A serine near the end of a helix, just before a lysine and a glycine lead the chain into a loop, marks the site considered here on a bacterial DsrE family protein. The binder is a nanobody, numbered sequentially along its chain. Nothing here is measured: the structures are computed, and every verdict on binding is inferred from them.

Target: MRVLLILNRQPYDGTDVTWNALRLAGKLLEKGAVVRIFLMNDAVDLAREETVKPDSYDQDLVAMLKELISKGVPVKVCGTCMARCGIHKGKPYFEGAEKATMNDLVEWVLDSDKVLTF

Starting nanobody: QVQLVESGGGLVQAGGSLRLSCAVSGRTDSVLSTGWFRQAPGKEREFVATIFPYQGRILYADSVKGRFTISRDTAKNMVFLQMNSLKIEDTALYYCAVRVNPLSTKPYSESGYDYWGQGTQVTVSS

Predicted structure:
């Protein structure tokens, strides 16, 4: 079963939404699903080398994403959303996160059995 | 505490085929991916292919796509590299390696791999 997770929220936005999405992705892997993650809107910051967990936040969301990547979960990052942020041009996303387009998202949506957004 | 033993290297004519094997032992439940690297004389060790056990994802170096196939036998803790349409430039010492660090996101770089085998020589002649 192929499951696509689309993430939209700013990391560390004061909610548990991103944490639960990443936790769900981990559980889906344990159950043998093929998991893919697409980061768009403010969620593109989750994949930046410079994203740092605030001291007040309990969960290291970047570490959770890295663990999923290390287990083979493909992660794509919306290129248009990256360009609009503009803050750290020339700074790489970490290895394992791939810049992508709306056409890439369409391909993943059409090739998935379930699509979930967070 | 993961041990790796490569086998299947040898001499083969250009255009031929060869199958490499990697026996993985020890704490195999900690393995996040198993890959192959190669080192030609006078060159740095380069990535060839890796396979992730969780969802079967496979990555290849561009230079071997379409010619090499990585696979695994979970029951035997074996990983294989089927090499077809071999070229002289494929001549190298081939290493099997595993990643066990869950915070590493470097499947293409040798620095992302934690345990290494001794290598098996592949020589392609004209």
């Amino acid at each position: 079963m192929r499951v696509l997770l689309i993430l939209n929220r700013q990391p560390y936005d004061g909610t548990d939404v991103t944490w639960n999405a990443l936790r769900l992705a981990g559980k889906l892997l344990e159950k043998g699903a093929v998991v893919r993650i697409f980061l768009m809107n403010d969620a593109v910051d989750l994949a930046r080398e410079e994203t740092v967990k605030p001291d007040s936040y309990d969960q290291d969301l970047v570490a959770m994403l890295k663990e999923l990547i290390s287990k083979g979960v493909p992660v794509k990052v919306c290129g248009t959303c990256m360009a609009r942020c503009g803050i750290h041009k020339g700074k790489p996303y970490f290895e394992g996160a791939e810049k992508a387009t709306m056409n890439d998202l369409v391909e993943w949506v059409l090739d998935s059995d379930k699509v979930l957004t967070f | 505490q993961v041990q790796l033993v490569e086998s299947g290297g040898g001499l083969v004519q250009a255009g031929g085929s060869l199958r490499l094997s990697c026996a993985v032992s020890g704490r195999t439940d900690s393995v996040l991916s198993t890959g192959w690297f190669r080192q030609a004389p006078g060159k740095e060790r380069e990535f060839v292919a890796t396979i992730f056990p969780y969802q079967g994802r496979i990555l290849y170096a561009d230079s071997v796509k379409g010619r090499f196939t990585i696979s695994r036998d979970t029951a035997k803790n074996m990983v294989f590299l089927q090499m077809n349409s071999l070229k002289i430039e494929d001549t190298a010492l081939y290493y099997c390696a595993v990643r066990v660090n869950p915070l590493s996101t470097k499947p293409y770089s040798e620095s992302g791999y934690d345990y290494w085998g001794q290598g098996t020589q592949v020589t392609v002649s004209s």

The starting design, which is the first running best, has no reliably modelled position on the target.

## Variant 1: CDR2 and CDR3

Following Gln55Asp/Arg99Pro, predicted binding is reduced. The nanobody gains an acid in CDR2 and trades a flexible, basic CDR3 residue for a rigid ring. Neither version docks convincingly, so no contact explains the decline, and the starting design stays.

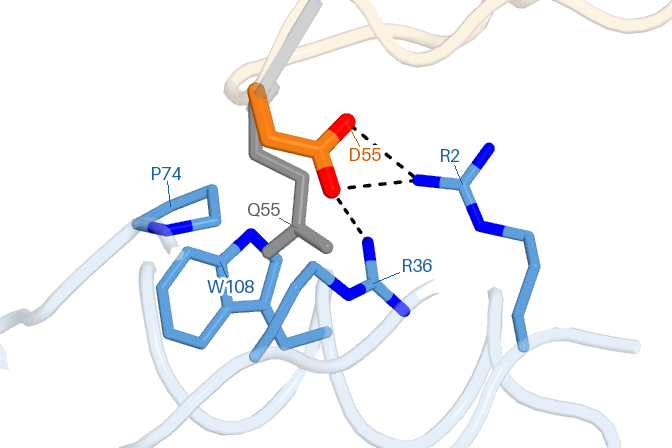
Gln55Asp near target Arg2, Arg36, Pro74 and Trp108, with the old binder laid onto the new pose, the old side chain gray, the new one orange and target residues blue. Dashes in these pictures mark polar contacts in a single prediction; the text goes by what most predictions agree on, which may be fewer bonds.

## Variant 2: positions 57 and 103

Binding-wise, the Arg57Leu/Leu103Met variant is predicted to be impaired. It removes a positive charge from CDR2 and puts a more flexible nonpolar chain in CDR3. Placement remains uncertain, the two effects cannot be separated, and both edits are dropped.

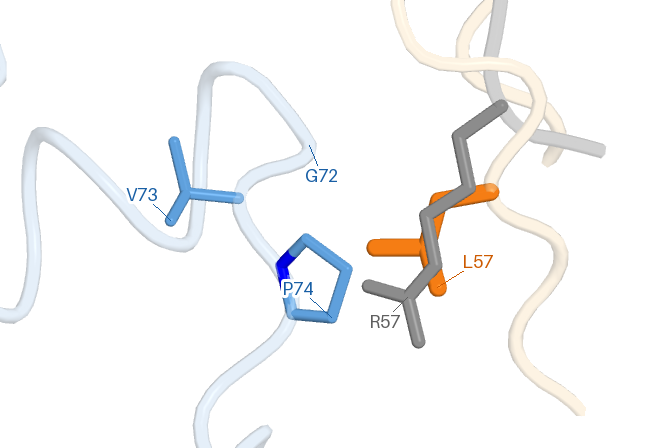
Arg57Leu beside target Gly72, Val73 and Pro74.

## Variant 3: position 105

For Thr105Tyr, the computed call is weaker binding than the running best. A large aromatic ring replaces a small, branched side chain in CDR3. With no trustworthy interface to show why this hurts, threonine stays.

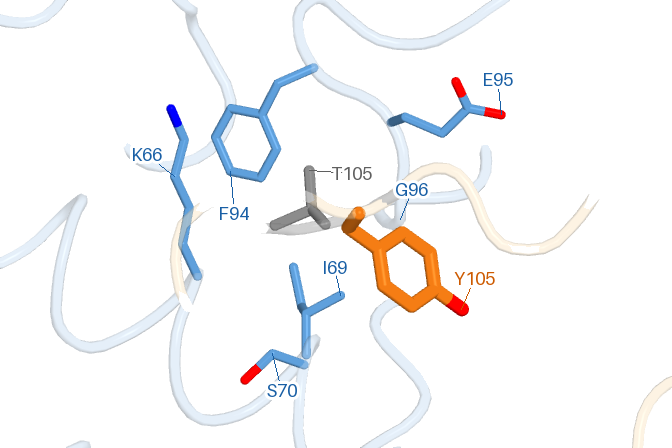
Thr105Tyr with target Lys66, Ile69, Ser70, Phe94, Glu95 and Gly96.

## Variant 4: position 103

If Leu103Trp were made, binding would be expected to suffer. Tryptophan offers CDR3 more nonpolar surface, but the nanobody still finds no definite seat on the target. Leucine is retained.

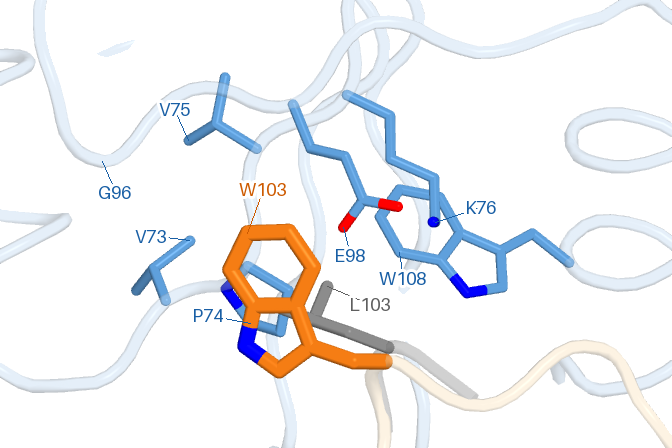
Leu103Trp near target Val73, Pro74, Val75, Lys76 and Glu98, with the old binder laid onto the new pose.

## Variant 5: position 57

Following Arg57Val, modelled binding is reduced. Both variants that put a nonpolar residue at this CDR2 position lose ground, which may reflect a need for arginine's reach or polar tip, though the uncertain poses cannot confirm it. Arg57 stays.

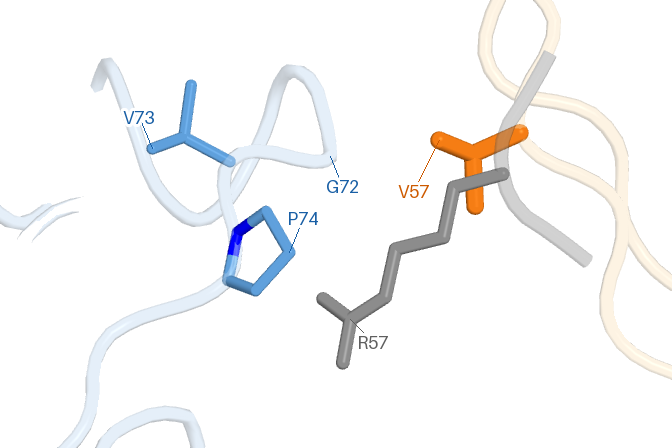
Arg57Val beside target Gly72, Val73 and Pro74.

## Variant 6: position 104

Binding-wise, the Ser104Asn variant is predicted to be improved, and it becomes the running best. The nanobody now takes up a credible pose, with Asn104 just grazing the target's Ser70. So light a touch hardly explains the gain. Asparagine readily adopts turn conformations and may instead help shape CDR3.

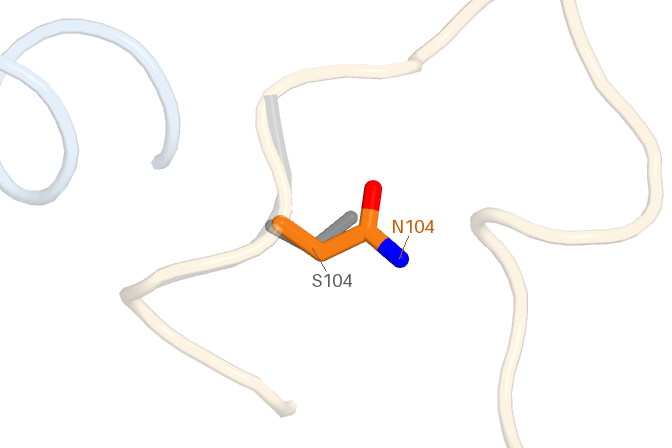
Ser104Asn, with no target residue close enough to be drawn.

## Variant 7: position 104

For Asn104Arg, the computed call is much weaker binding than the running best. The faint contact with target Ser70 gives way to an unresolved pose. A long, charged chain presumably fails to support the loop as the compact amide does, and Asn104 is kept.

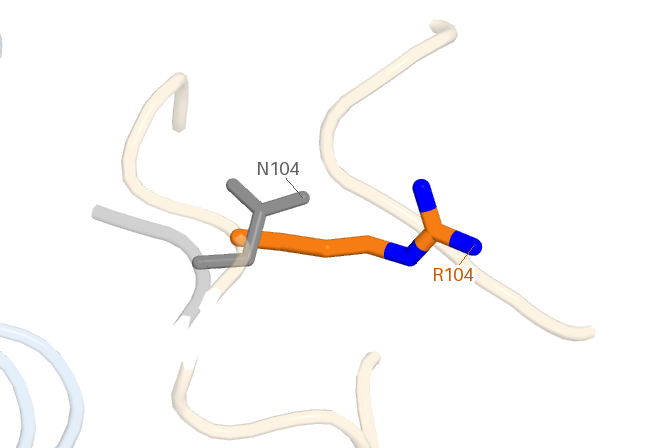
Asn104Arg, with no target residue near enough to appear.

## Variant 8: position 52

If Phe52Ile were made, binding would be expected to fall sharply. In the running best, this CDR2 ring lies against the target's Ser70, Lys71 and Gly72, where the helix ends. With isoleucine, the docking becomes unreliable. Glycine leaves its backbone exposed, and a flat ring plausibly covers it better than a branched chain. The edit is discarded.

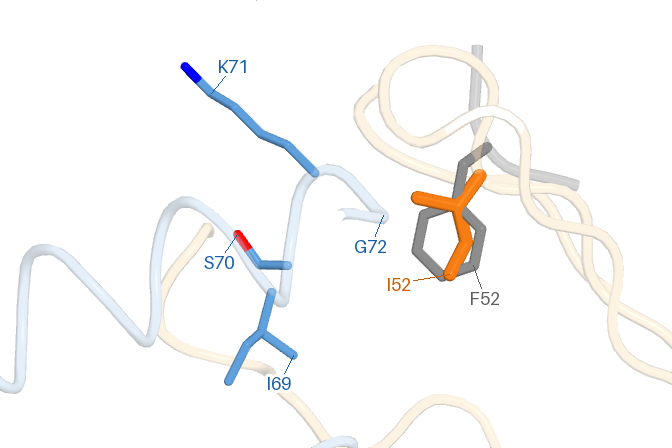
Phe52Ile with target Ile69, Ser70, Lys71 and Gly72, the variant laid onto the earlier design's pose.

## Variant 9: positions 32 and 52

Following Leu32Lys/Phe52Leu, predicted binding is greatly reduced. The nanobody's Leu32, in CDR1, shares target Ser70 and Lys71 with Phe52, and the variant has no dependable pose. A new positive charge beside Lys71 and the loss of the ring could each be responsible. Neither edit is kept.

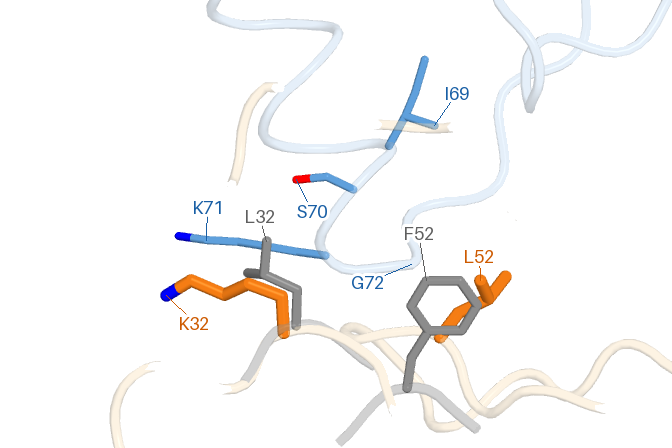
Leu32Lys/Phe52Leu with target Ile69, Ser70, Lys71 and Gly72, the variant laid onto the earlier design's pose.

## Variant 10: position 52

Binding-wise, the Phe52His variant is predicted to be severely impaired. Histidine is flat too, but smaller and more polar, and the fit against the target's Ser70 to Gly72 gives way to uncertain docking. Ring shape alone appears insufficient, so Phe52 stays.

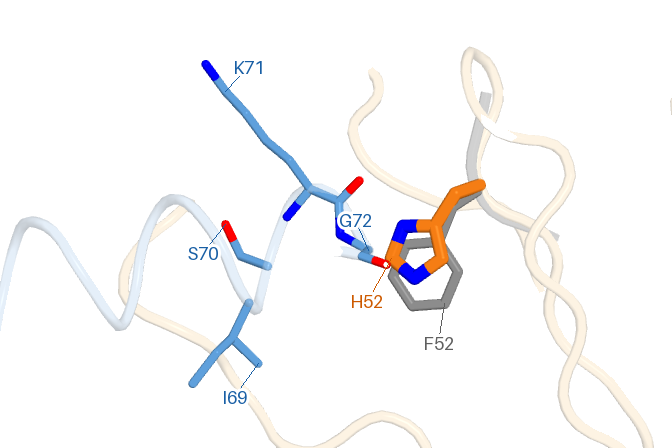
Phe52His with target Ile69, Ser70, Lys71 and Gly72, the variant laid onto the earlier design's pose.

## Variant 11: position 32

For Leu32Gln, the computed call is far weaker binding than the running best. Leucine rests against target Ser70 and Lys71, whereas glutamine leaves the nanobody without a clear position. Since even an uncharged polar residue fails, the likely requirement is nonpolar contact, perhaps with the hydrocarbon stem of Lys71. Leu32 is retained.

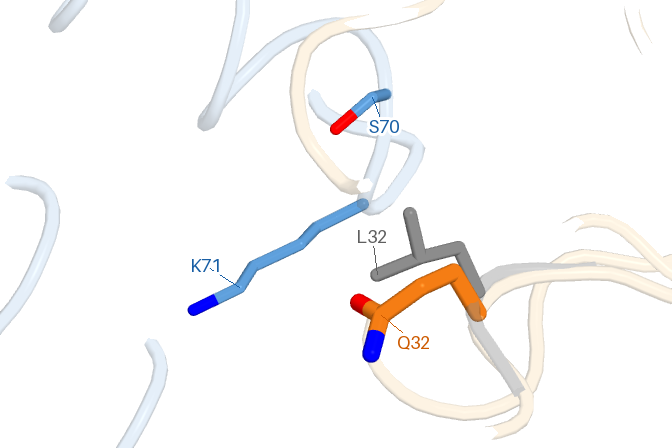
Leu32Gln with target Ser70 and Lys71, the variant laid onto the earlier design's pose.

## Variant 12: positions 52 and 57

If Phe52Trp/Arg57Gln were made, binding would be expected to drop steeply. The nanobody's Phe52 and Arg57 both meet target Gly72, with the arginine extending to Pro74, and the variant cannot be placed with confidence. The larger ring may crowd the helix end, or glutamine may fall short. The pair is dropped without telling these apart.

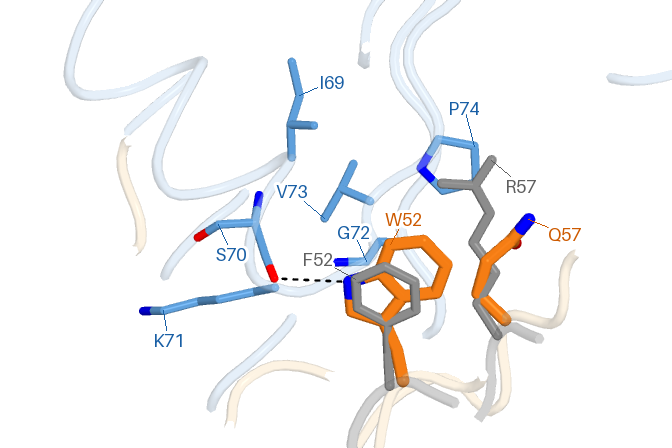
Phe52Trp/Arg57Gln along the target stretch from Ile69 to Pro74.

## Variant 13: position 109

Following Ser109Lys, predicted binding is essentially unaltered. The CDR3 serine only brushes target Glu95, while lysine lies more fully against it, though without a salt bridge. The extra contact brings no evident benefit, and the running best keeps Ser109.

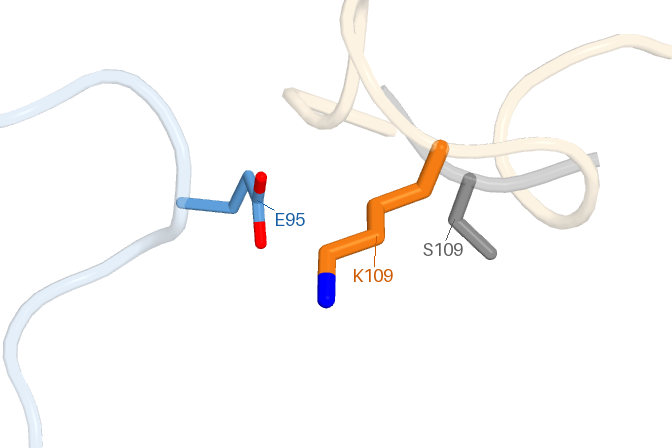
Ser109Lys beside target Glu95.

## Variant 14: positions 54 and 99

Binding-wise, the Tyr54Glu/Arg99Lys variant is predicted to be greatly improved, and both edits are carried forward. In CDR2, Tyr54 touches target Leu29 and Lys71, while Glu54 keeps only Leu29. In CDR3, Arg99 hydrogen-bonds to the backbone of target Ser70, while Lys99 simply rests against that residue.

Meanwhile the nanobody's Gln55 gives up a hydrogen bond to the Gly72 backbone and settles against the target's Val35, Gly72 and Val73. The edited residues themselves lose interactions, so the gain may come from smaller side chains letting CDR2 seat more closely. An acid near Lys71 could also help, but neither edit can be credited alone.

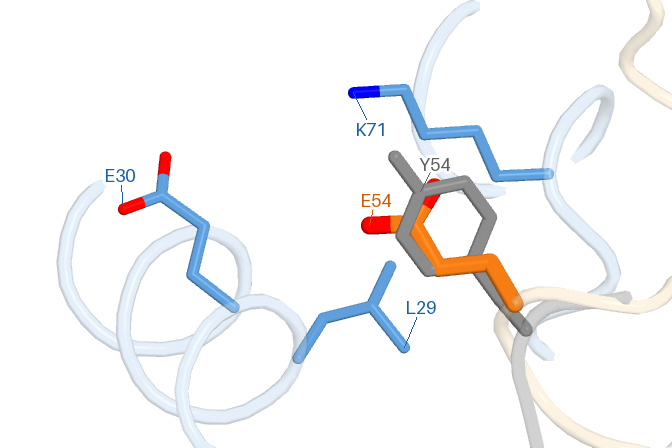
Tyr54Glu with target Leu29, Glu30 and Lys71.

## Variant 15: position 107

For Pro107Leu, the computed call is stronger binding, making this the running best. The CDR3 proline lies against target Glu95, whereas leucine reaches Ile69 on the helix. Pairing two nonpolar side chains is a plausible source of the gain, which comes even though the nanobody's Gln55 no longer presses against target Val35.

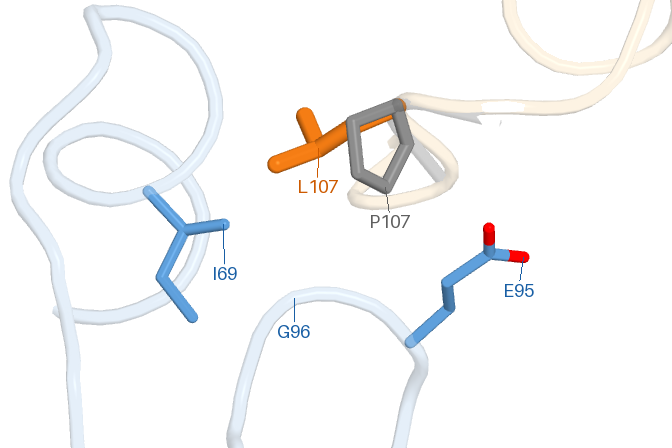
Pro107Leu with target Ile69, Glu95 and Gly96.

## Variant 16: position 101

If Asn101Asp were made, binding would be expected to stay about the same. Either CDR3 residue only skims target Ser70. Elsewhere, the nanobody's Glu54 gains a salt bridge to target Lys71, and its Leu107 loses touch with Ile69. These shifts may offset each other, and the edit is not adopted.

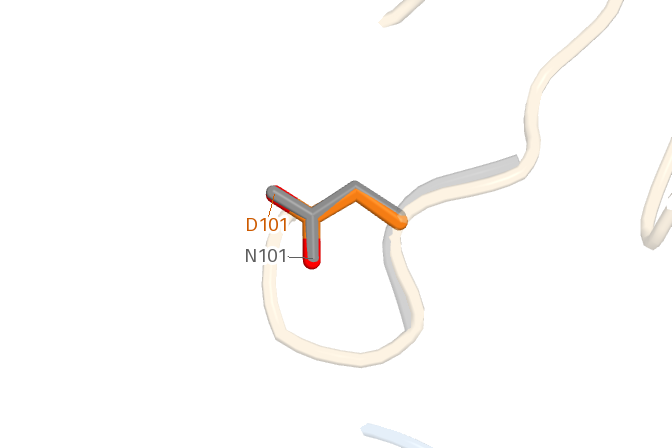
Asn101Asp, with no target residue close enough to be drawn.

## Variant 17: position 108

Following Tyr108Asp, modelled binding is about unchanged. The CDR3 tyrosine has only a glancing contact with target Glu95, and aspartate puts a like charge close to it. The salt bridge from the nanobody's Glu54 to target Lys71 appears here too, possibly balancing that repulsion. Tyr108 stays.

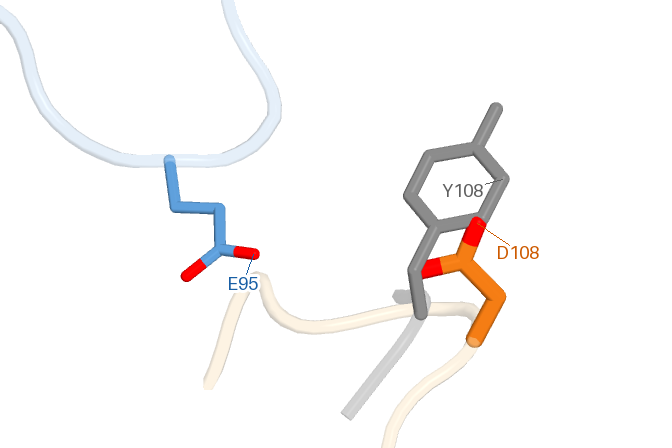
Tyr108Asp beside target Glu95.

## Variant 18: positions 103 and 105

Binding-wise, the Leu103Ser/Thr105Ser variant is predicted to be impaired. The nanobody's Leu103 sits against target Ala63, whereas serine merely grazes Lys66. At position 105, serine preserves threonine's contacts with target Lys66 and Ile69 and its hydrogen bond to the Glu95 backbone, but no longer reaches Phe94. The backbone hydrogen bond between the nanobody's Asn104 and target Ser70 is lost as well. Trimming nonpolar bulk probably loosens the loop, although the blame cannot be divided. Both edits are dropped.

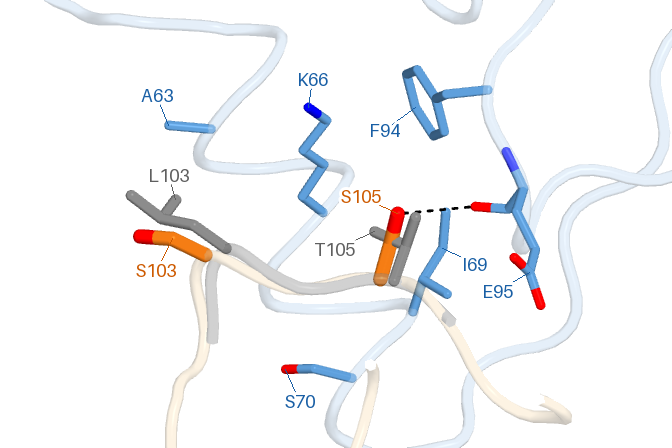
Leu103Ser/Thr105Ser with target Ala63, Lys66, Ile69, Ser70, Phe94 and Glu95.

## The resulting design

The best design overall is variant 15, carrying Tyr54Glu/Arg99Lys/Ser104Asn/Pro107Leu. It has a confidently modelled interface and is predicted to bind far better than the start.

Final nanobody: QVQLVESGGGLVQAGGSLRLSCAVSGRTDSVLSTGWFRQAPGKEREFVATIFPEQGRILYADSVKGRFTISRDTAKNMVFLQMNSLKIEDTALYYCAVKVNPLNTKLYSESGYDYWGQGTQVTVSS

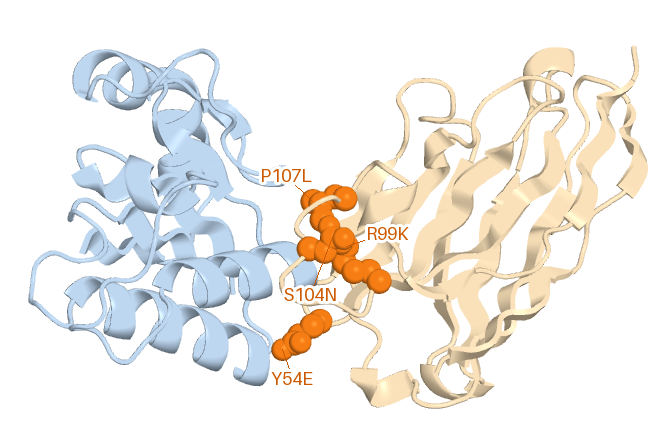
The final complex, with the target pale blue, the binder pale orange and side chains that differ from the start as orange spheres.

The predictions favor a binder that wraps the helix end at target Ser70, Lys71 and Gly72, covering it with nonpolar Leu32 and Phe52. Beside them, the binder's Arg57 hydrogen-bonds to the Gly72 backbone and reaches Pro74, and Gln55 hydrogen-bonds to the Val35 backbone. Glu54 against target Leu29 and Lys99 against Ser70 are favored as a pair over the bulkier tyrosine and arginine.

Along the helix, the models favor a CDR3 with asparagine at 104, whose backbone, like that of Pro102, hydrogen-bonds to target Ser70. Pro102 also forms a backbone hydrogen bond with target Glu67. The loop's side chains supply modest nonpolar bulk: Leu103 against target Ala63, Leu107 against Ile69, and Thr105 fitted among Lys66, Ile69 and Phe94 while bonding to the Glu95 backbone.

The predictions argue against polar residues at binder position 32, the tested replacements for Phe52, arginine at 104 and shrinking 103 and 105 together. Adding charges at 101, 108 or 109 offers no predicted gain, so close fit around the helix end appears to matter more than extra charge at the rim.